Fitting a Helical Minibinder to the Surface of YkuK

A histidine on a beta strand of YkuK, an uncharacterized protein from Bacillus subtilis, marks the site examined here. The site also takes in small and hydrophobic strand residues, a leucine-bearing loop and an aromatic stretch near the C terminus.

The target sequence is: MADSFLFYNLSEAQMTFQDVMERLKAFVQKDPRSSYVLSIGTDSQVYRDYTKFITALHLHRTGKGAWGCLKNHTVDRPIHSLREKISLETAYSQETAAHILDGHLMDITDLLLPFTGEGADLTFEVHLDIGKKGLTKDLIQEMTGRITSMGIEAKIKPDSYTAFSYANRFTK

The starting design is a 64-residue minibinder: MYTKEEVIEAAEEYDENPSNATHFSVWLAASIVHFKGTDPDDRELAKAVVELLESGEDVMKYLQ

Modelled complex:
Amino acid sequence: MADSFLFYNLSEAQMTFQDVMERLKAFVQKDPRSSYVLSIGTDSQVYRDYTKFITALHLHRTGKGAWGCLKNHTVDRPIHSLREKISLETAYSQETAAHILDGHLMDITDLLLPFTGEGADLTFEVHLDIGKKGLTKDLIQEMTGRITSMGIEAKIKPDSYTAFSYANRFTK
Amino acid sequence: MYTKEEVIEAAEEYDENPSNATHFSVWLAASIVHFKGTDPDDRELAKAVVELLESGEDVMKYLQ
């Protein structure tokens, strides 16, 4: 059902992806001569009967403000496997990223294109809640490879700020 | 508890060390307090903070 692909923030509940894109474009249009970072990250929290995932989409106008929104997703079982949690977090981020790539990223970059000589640009990143050490080494290569195969920059700890340590606060 | 103090603390960290990460932390703290806070004044403060962040205005000046 398409209604499970809805975003929200303080201003609006139940934004469709089209609504999100309109807000991102409007934010860029207010200052198209700036440098922007669009980041997507997903974090999760395991509960007794379910696992909650939250995807954040954050557009930062460097030094001059930001716009953001969230999407919730629930799996009706506890997911205790680290590999499975990280794989699903990556997949939810990929889902949002794929929608942006499907023609919508060009809409934003077209707004910036006339001003690239003045430093306007857009960096598009997916952030993964994985470290460089320990059990996640092979997982790092696999998950970052999934992102980079889409043509998108992948960030991991400590730079993956949209992907870590917030899901439990939204579920309590 | 989700109170205005969490927003203020995050905003102080952003003021001391401005970065994409600390900016996101303020935005996130304010979002949480707006959605989960029980004190209507705290929720309204959180909304105002997000609006300032969206416009690029000085959050700490507002909070002081």
């Amino acid at each position: 059902m398409a209604d499970s692909f809805l975003f929200y923030n303080l201003s609006e509940a139940q934004m469709t992806f089209q609504d999100v894109m309109e807000r991102l474009k409007a934010f860029v249009q207010k200052d198209p001569r700036s440098s922007y970072v669009l980041s997507i990250g997903t974090d999760s929290q395991v509960y007794r009967d379910y696992t909650k995932f939250i995807t954040a989409l954050h557009l930062h106008r460097t030094g001059k403000g930001a716009w953001g929104c969230l999407k919730n997703h629930t799996v009706d079982r506890p997911i205790h496997s680290l590999r499975e949690k990280i794989s699903l977090e990556t997949a939810y981020s990929q889902e949002t990223a794929a929608h942006i790539l499907d023609g919508h990223l060009m809409d934003i970059t077209d707004l910036l294109l006339p001003f690239t000589g003045e430093g306007a640009d857009l960096t598009f990143e997916v952030h993964l809640d994985i470290g460089k050490k320990g059990l996640t080494k092979d997982l790092i290569q696999e998950m970052t490879g999934r992102i980079t195969s889409m043509g998108i920059e992948a960030k991991i700890k400590p730079d993956s700020y949209t992907a870590f340590s917030y899901a439990n606060r939204f579920t309590k | 508890m989700y109170t205005k103090e969490e927003v203020i603390e995050a905003a102080e960290e952003y003021d001391e060390n401005p970065s994409n990460a600390t900016h996101f932390s303020v935005w996130l703290a304010a979002s949480i307090v707006h959605f989960k806070g029980t004190d209507p004044d705290d929720r309204e403060l959180a909304k105002a903070v997000v609006e300032l962040l969206e416009s690029g205005e000085d959050v700490m000046k507002y909070l002081q």

That histidine, target His58, meets Phe24 and Trp27 from the binder's second helix, while binder His34, Phe35, Lys47 and Val50 gather around target Leu10. All structures and verdicts on binding here are computed predictions, not measurements. In each round a script mutates the current lead, the best binder so far, and the mutations carry forward only if the variant replaces it.

Round 1 introduces Tyr2Leu + His34Tyr + Lys36Glu, and the variant is predicted to bind far better, becoming the current lead. Binder Lys36 has no steady partner, whereas Glu36 forms a salt bridge with target Lys52. Leu2 settles against target Arg169, which the old tyrosine only grazes, and Tyr34 keeps the contact with target Leu10. Binder Ser25 also gains a hydrogen bond to target Arg169. Removing a positive charge near a target lysine plausibly helps, but the mutations share the credit.

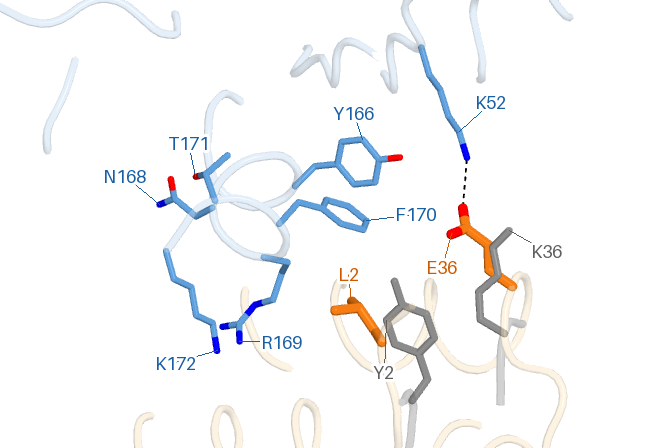
Lys36Glu and Tyr2Leu are shown with old side chains in gray, new ones in orange and target residues, including Lys52 and Arg169, in blue. In every panel, a dashed line is a polar contact in that particular model; a bond that most other predictions lack is treated as absent in the text.

Round 2 tries Asn20Glu + His23Tyr + Leu53Phe, which is expected to reduce affinity. Glu20 preserves the hydrogen bond to target His60. Tyr23 reaches beyond that histidine to target His58, Gly65 and Ala66, and Phe53 also rests on Ala66. However, the backbone hydrogen bond between binder Glu54 and target Ala66 disappears, so the larger rings may be displacing the binder from this strand.

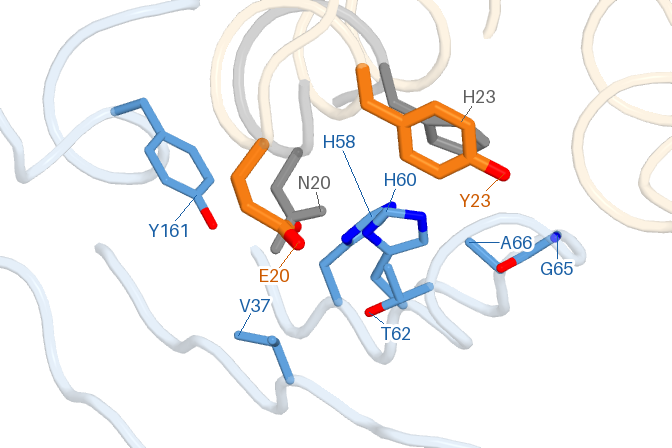
His23Tyr and Asn20Glu appear with target His58, His60, Gly65 and Ala66.

With His23Tyr + Ser25Asp + Leu53Phe in round 3, the modelled interaction gets weaker. Asp25 turns the hydrogen bond with target Arg169 into a salt bridge, while Tyr23 and Phe53 bond to the target backbone at Gly65 and Ala66, respectively. Binder Asn20 and Glu54 lose packing in exchange. The aromatic pair shared with round 2 is a reasonable suspect.

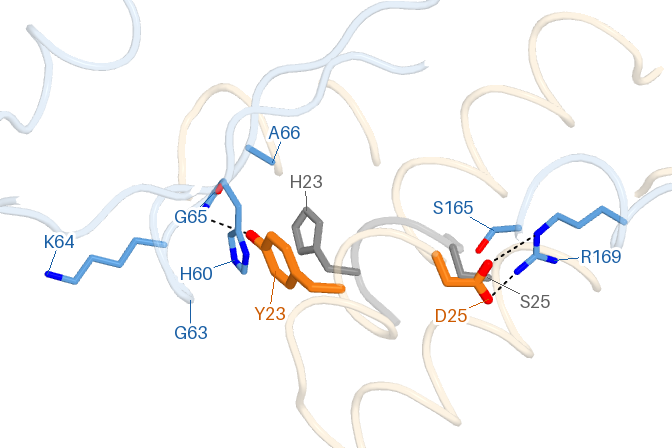
His23Tyr and Ser25Asp are drawn with target His60, Gly65 and Arg169.

Round 4 makes the single mutation Ser31Ala, which is predicted to be harmless but brings no gain, so the lead stands. Either side chain at this second-helix position only brushes target Leu10 and Leu70, suggesting that the serine hydroxyl contributes little.

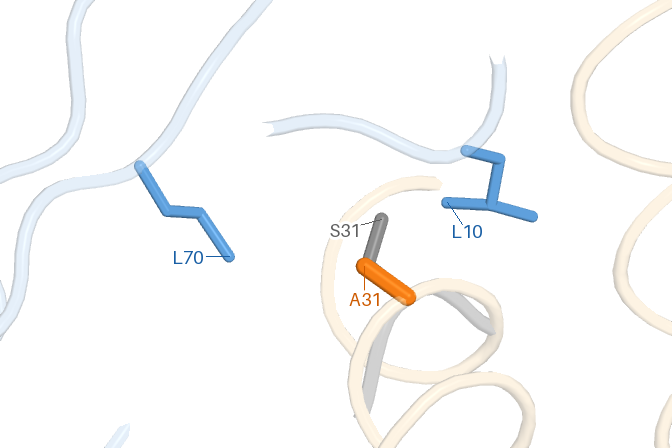
Ser31Ala is shown near target Leu10 and Leu70.

In round 5, Ala10Leu + Phe24Glu + Trp27Gly is predicted to be severely harmful. The binder can no longer be placed with confidence. In the lead, Phe24 covers target Ala56, His58 and Tyr161, among others, and Trp27 lies across target His58, Gly68, Cys69 and Leu70. Exchanging one ring for a charge and deleting the other probably strips away the hydrophobic centre of the interface.

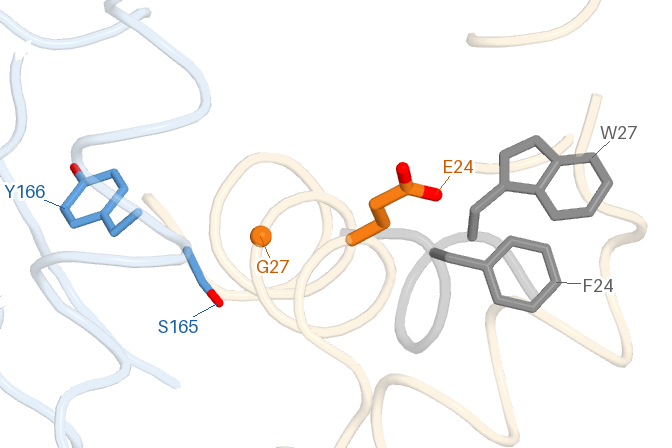
Trp27Gly and Phe24Glu appear with target Ser165 and Tyr166, the old binder laid onto the new pose.

Round 6 combines Ala10Leu + Val26Ala + Glu57Gly, and the modelled interaction probably gets weaker. From the first helix, binder Leu10 now reaches target Arg169 and Phe170, but binder Leu2 and Ser25 lose their hold on that arginine. Positions 26 and 57 have no stable target partner before or after, so any effect from them is likely indirect.

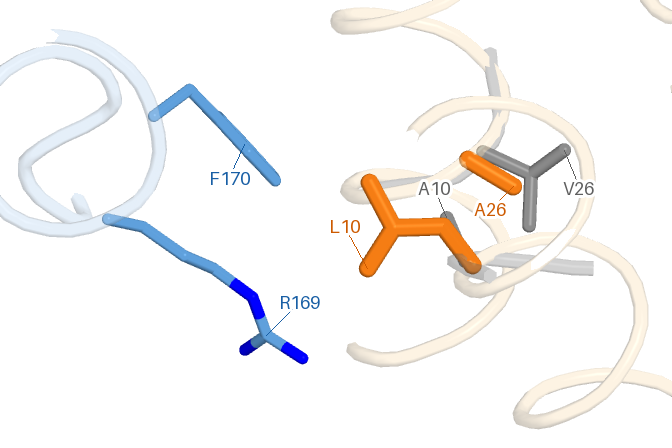
Ala10Leu and Val26Ala are shown with target Arg169 and Phe170.

The variant of round 7, Asn20Glu + Ala21Ile + Ser31Ile, is predicted to bind much worse. Glu20 touches target His60 without the former hydrogen bond, Ile21 stays on target Tyr161, and Ile31 presses against target Asn9 and Leu10. The salt bridge from binder Glu36 to target Lys52 is lost. Since alanine is tolerated at position 31, one reading is that a branched side chain is too bulky there.

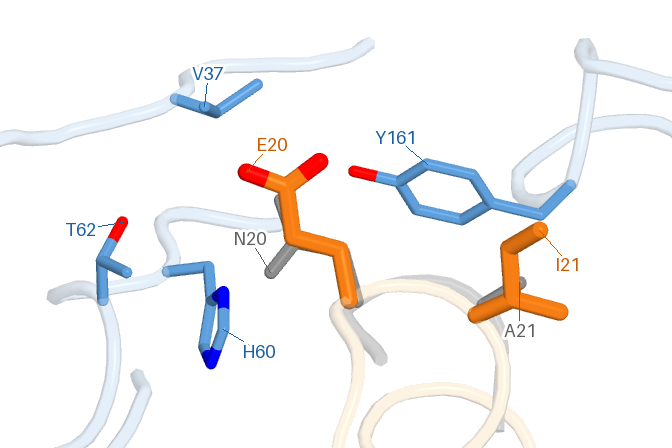
Asn20Glu and Ala21Ile are drawn beside target Val37, His60 and Tyr161.

Round 8 brings Trp27Ser + Phe35Met + Val50Glu, which is expected to reduce affinity sharply. No reliable pose emerges, so only the old contacts can guide an explanation. Serine is too small to cover the target strand as tryptophan does, methionine removes the ring lying on target Tyr8, Asn9 and Leu10, and glutamate puts a charge where valine meets that leucine.

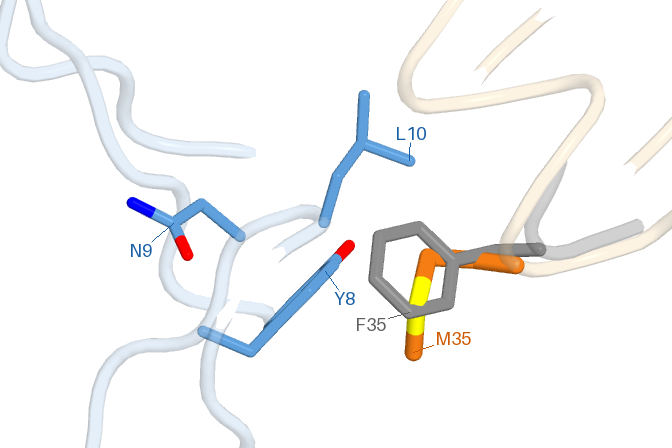
Phe35Met is shown with target Tyr8, Asn9 and Leu10.

Glu9Trp + Trp27Tyr + Lys47Leu, in round 9, makes the modelled interaction far weaker, and the binder's placement is again uncertain. The mutations remove the acid that pairs with target Lys172 and alter a contact with target Leu10. Tyrosine may also be too small a substitute for the indole at position 27, although its effect cannot be separated from the others.

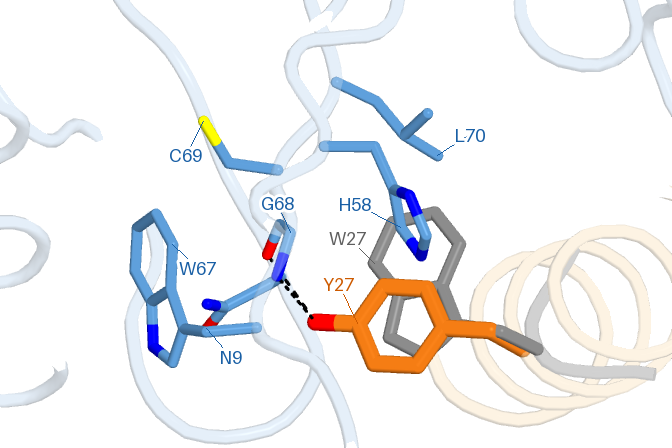
Trp27Tyr appears with target His58, Gly68, Cys69 and Leu70.

Round 10 tests Glu12Arg, and predicted binding is essentially unchanged. Neither residue at this first-helix position keeps a contact with the target, which would explain why even a charge reversal matters so little. The lead retains its glutamate.

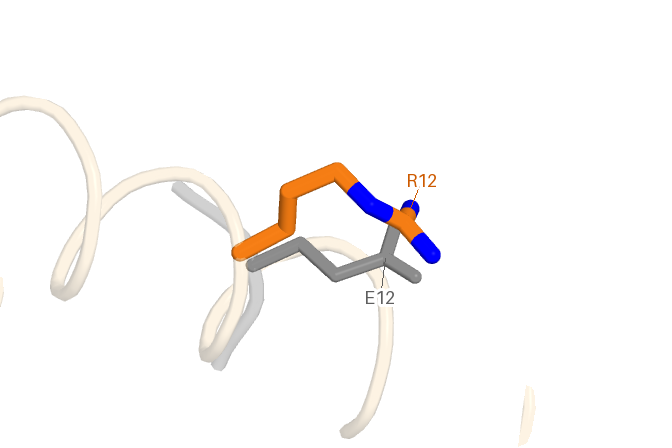
Glu12Arg is shown with no target residue close enough to draw.

In round 11, His23Tyr + Val26Leu + Tyr34His is predicted to be harmful. Leu26 stays off the target, and the restored His34 still meets target Leu10. Tyr23 hydrogen-bonds to the backbone of target Ala66, while binder Glu54 loses its own backbone bond to that residue. Once again the tyrosine appears to gain contacts at a neighbour's expense, though the reversion at position 34 may contribute.

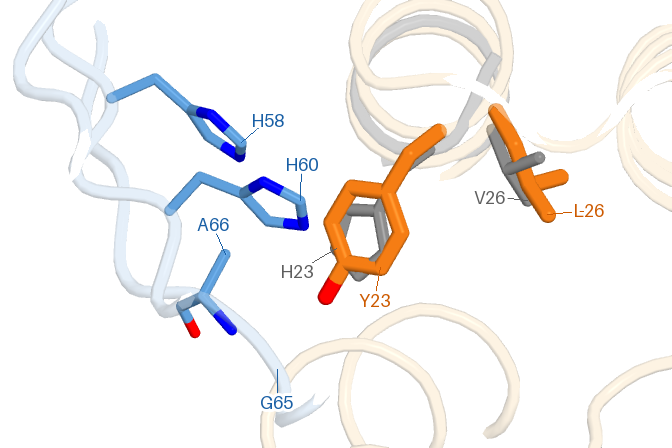
His23Tyr and Val26Leu are drawn with target His58, His60, Gly65 and Ala66.

Round 12, Glu36Asn, leaves expected affinity about where it is and is not carried forward. The salt bridge with target Lys52 gives way to hydrogen bonds with target Thr171 and the backbone of Arg169. The bridge therefore seems replaceable in this pose, provided a polar side chain finds other partners.

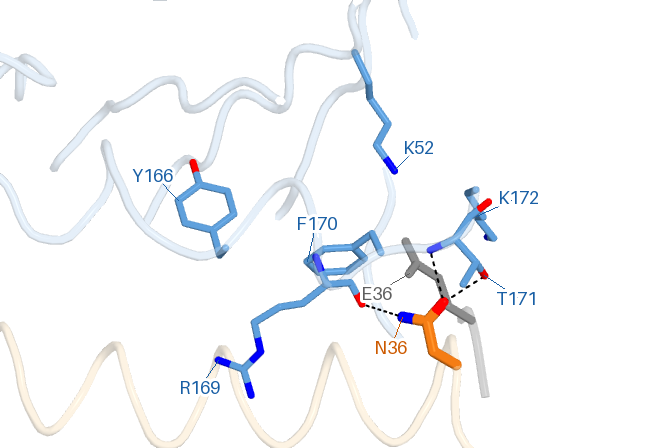
Glu36Asn appears among target Lys52, Arg169, Phe170 and Thr171.

Round 13 applies Tyr34Trp + Val50Ile + Leu53Met, and the design is predicted to bind worse. Trp34 and Ile50 touch target Leu10 just as their smaller predecessors do, and Met53 gains a backbone hydrogen bond with target Ala66. Binder Asn20, Phe24 and Ser25 each lose a contact, suggesting that the substitutions unsettle the second helix.

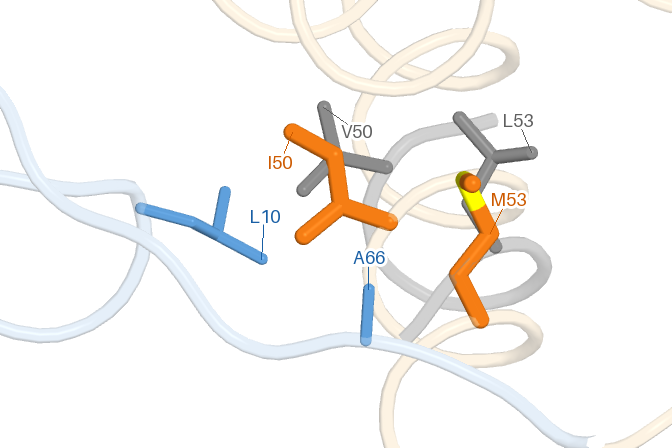
Leu53Met and Val50Ile are shown with target Leu10 and Ala66.

Ala10Leu + Asn20Glu + Val50Gly, in round 14, is predicted to be harmless, without displacing the lead. Binder Leu10 finds target Phe170, and Glu20 hydrogen-bonds to target Thr62 instead of His60. Gly50 all but lets go of target Leu10. Either the valine contact is minor or the gains elsewhere offset its loss.

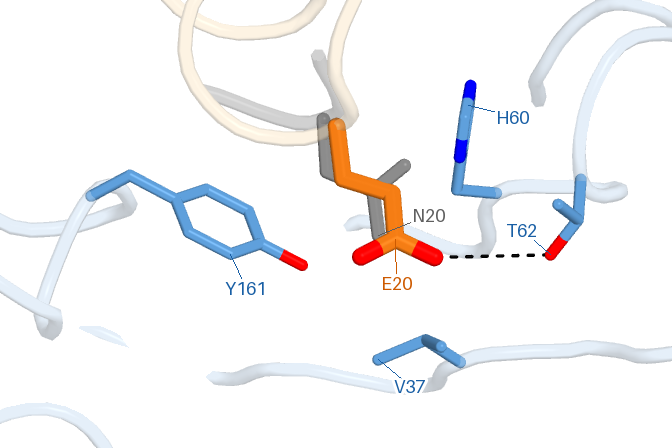
Asn20Glu is drawn with target Val37, His60, Thr62 and Tyr161.

Round 15 introduces Glu13Gln + Ser25Trp + Ile32Val, and the modelled interaction weakens. Trp25 trades the serine's hydrogen bond for packing along target Phe164, Ser165, Tyr166 and Arg169. The shorter Val32 nearly loses target Tyr166, and Gln13 remains peripheral. The broad new aromatic contact apparently fails to repay what is given up.

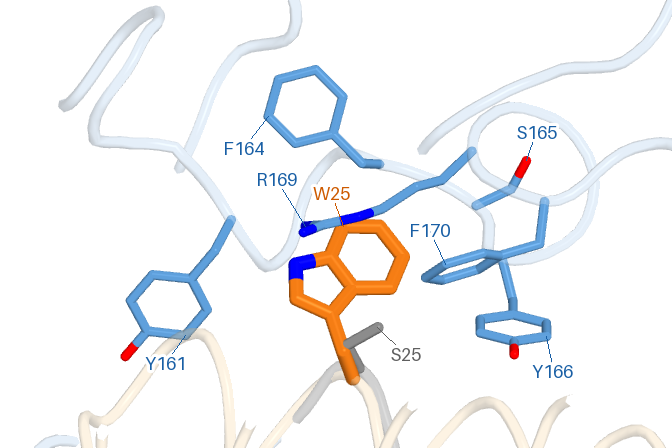
Ser25Trp appears beside target Phe164, Ser165, Tyr166 and Arg169.

For Trp27Thr + Ile32Trp + Tyr34Val in round 16, a large reduction in affinity is expected. The prediction settles on no trustworthy arrangement. The replaced residues meet the target's strands, Tyr166 and Leu10, respectively, so several patches change at once. Still, every variant lacking binder Trp27 has fared this way, which points to it as an anchor.

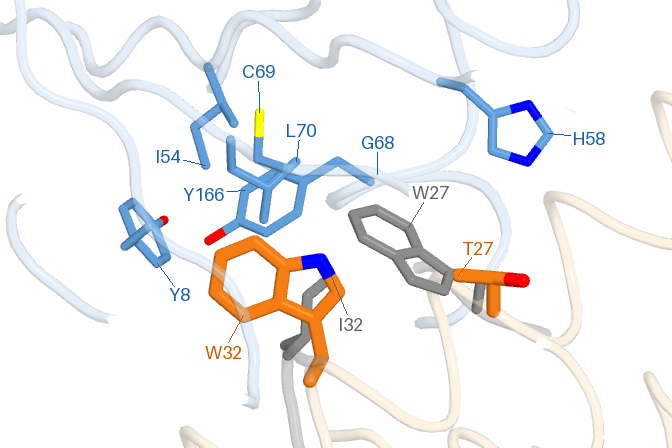
Ile32Trp and Trp27Thr are shown with target Ile54, His58, Leu70 and Tyr166.

Round 17 tries His23Asn + Leu53His + Gly56Tyr, which is predicted to be very harmful and leaves the pose unresolved. In the lead, His23 rests on target His60, Leu53 skirts target Gly65 and Ala66, and the loop residue Gly56 makes a backbone hydrogen bond with target Lys64. Glycine may permit a turn that tyrosine cannot, although the other mutations could equally be responsible.

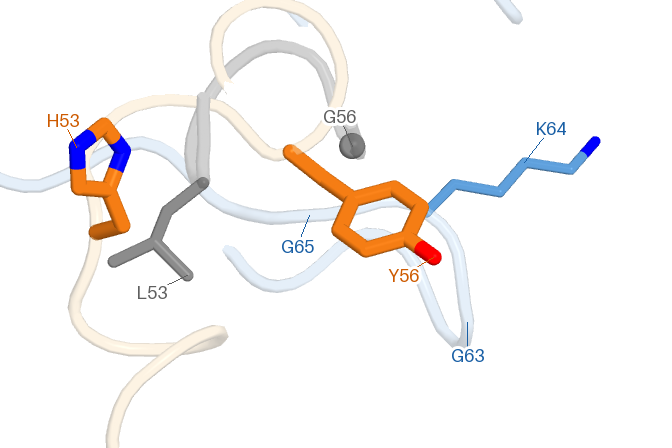
Gly56Tyr and Leu53His are drawn with target Gly63, Lys64 and Gly65.

In round 18, Asn20Glu + Ala21Ile + Phe35Leu is expected to enhance affinity, and the variant becomes the current lead. The binder shifts on the target. Position 21 leaves target Tyr161, and the isoleucine lodges against target His127, Lys155, Ile156 and Lys157, where a ring and aliphatic chains can offer nonpolar surface. Binder Phe24 moves from target Tyr161 and Thr162 toward Ser39 and His127, and binder Glu13 gains a salt bridge with target Lys157. Glu20 hydrogen-bonds to target His60, while Leu35 keeps the phenylalanine's loop contacts.

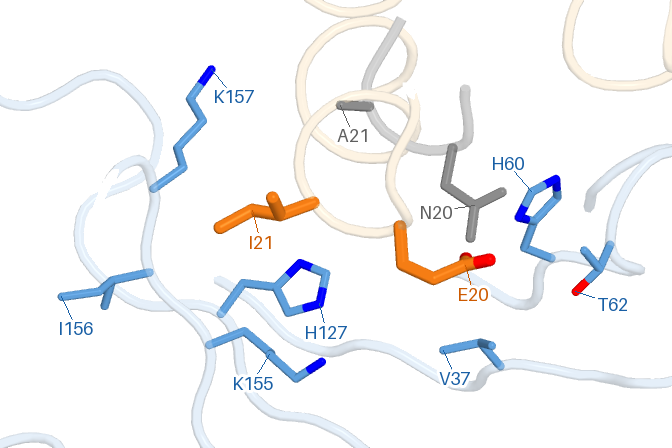
Asn20Glu and Ala21Ile appear with target His60, His127, Lys155, Ile156 and Lys157.

Round 19 makes the reversion Leu35Phe, which is predicted to be helpful and is kept. The ring retains target Tyr8, Asn9 and Leu10 and extends to Leu70, which the leucine does not reach. Binder Glu36 also gains packing against target Lys52 and Ile54. The improvement in round 18 thus appears to belong to Asn20Glu + Ala21Ile. Moreover, the round 7 variant differs from this one only by Ser31Ile, which singles out that isoleucine as the liability there.

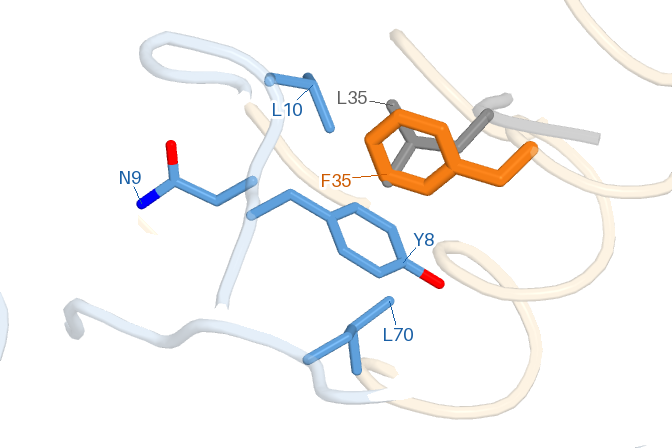
Leu35Phe is shown with target Tyr8, Asn9, Leu10 and Leu70.

The best design overall is that of round 19. It carries Tyr2Leu + Asn20Glu + Ala21Ile + His34Tyr + Lys36Glu and is predicted to bind far better than the starting design.

Its sequence is: MLTKEEVIEAAEEYDENPSEITHFSVWLAASIVYFEGTDPDDRELAKAVVELLESGEDVMKYLQ

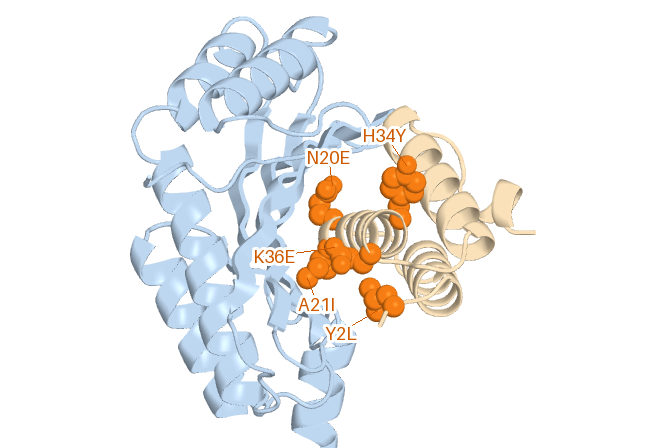
The whole final complex shows the target in pale blue and the binder in pale orange, with side chains that differ from the start as orange spheres.

The predictions favor a binder whose second helix lays large hydrophobic side chains across the YkuK strands. Trp27 covers target His58 and Gly68 to Leu70, and Phe24 sits over the small target residues Ser39, Gly41 and Ala56, although neither ring is tested alone. Position 35 does better with phenylalanine than leucine, spanning the target's Leu10 loop and Leu70. Glu20 and Ile21 are favored as a pair, giving a hydrogen bond to target His60 and packing near target His127. Position 36, near target Lys52, suits glutamate, with asparagine comparable in the earlier pose.

The same predictions argue for keeping binder position 31 small and against replacing Trp27. Less firmly, since the evidence comes from combined mutations, they favor leaving binder His23, Leu53 and Gly56 alone, where the binder's backbone pairs with target Lys64 and Ala66. Larger side chains in that region often add contacts, yet the designs carrying them are predicted to bind worse.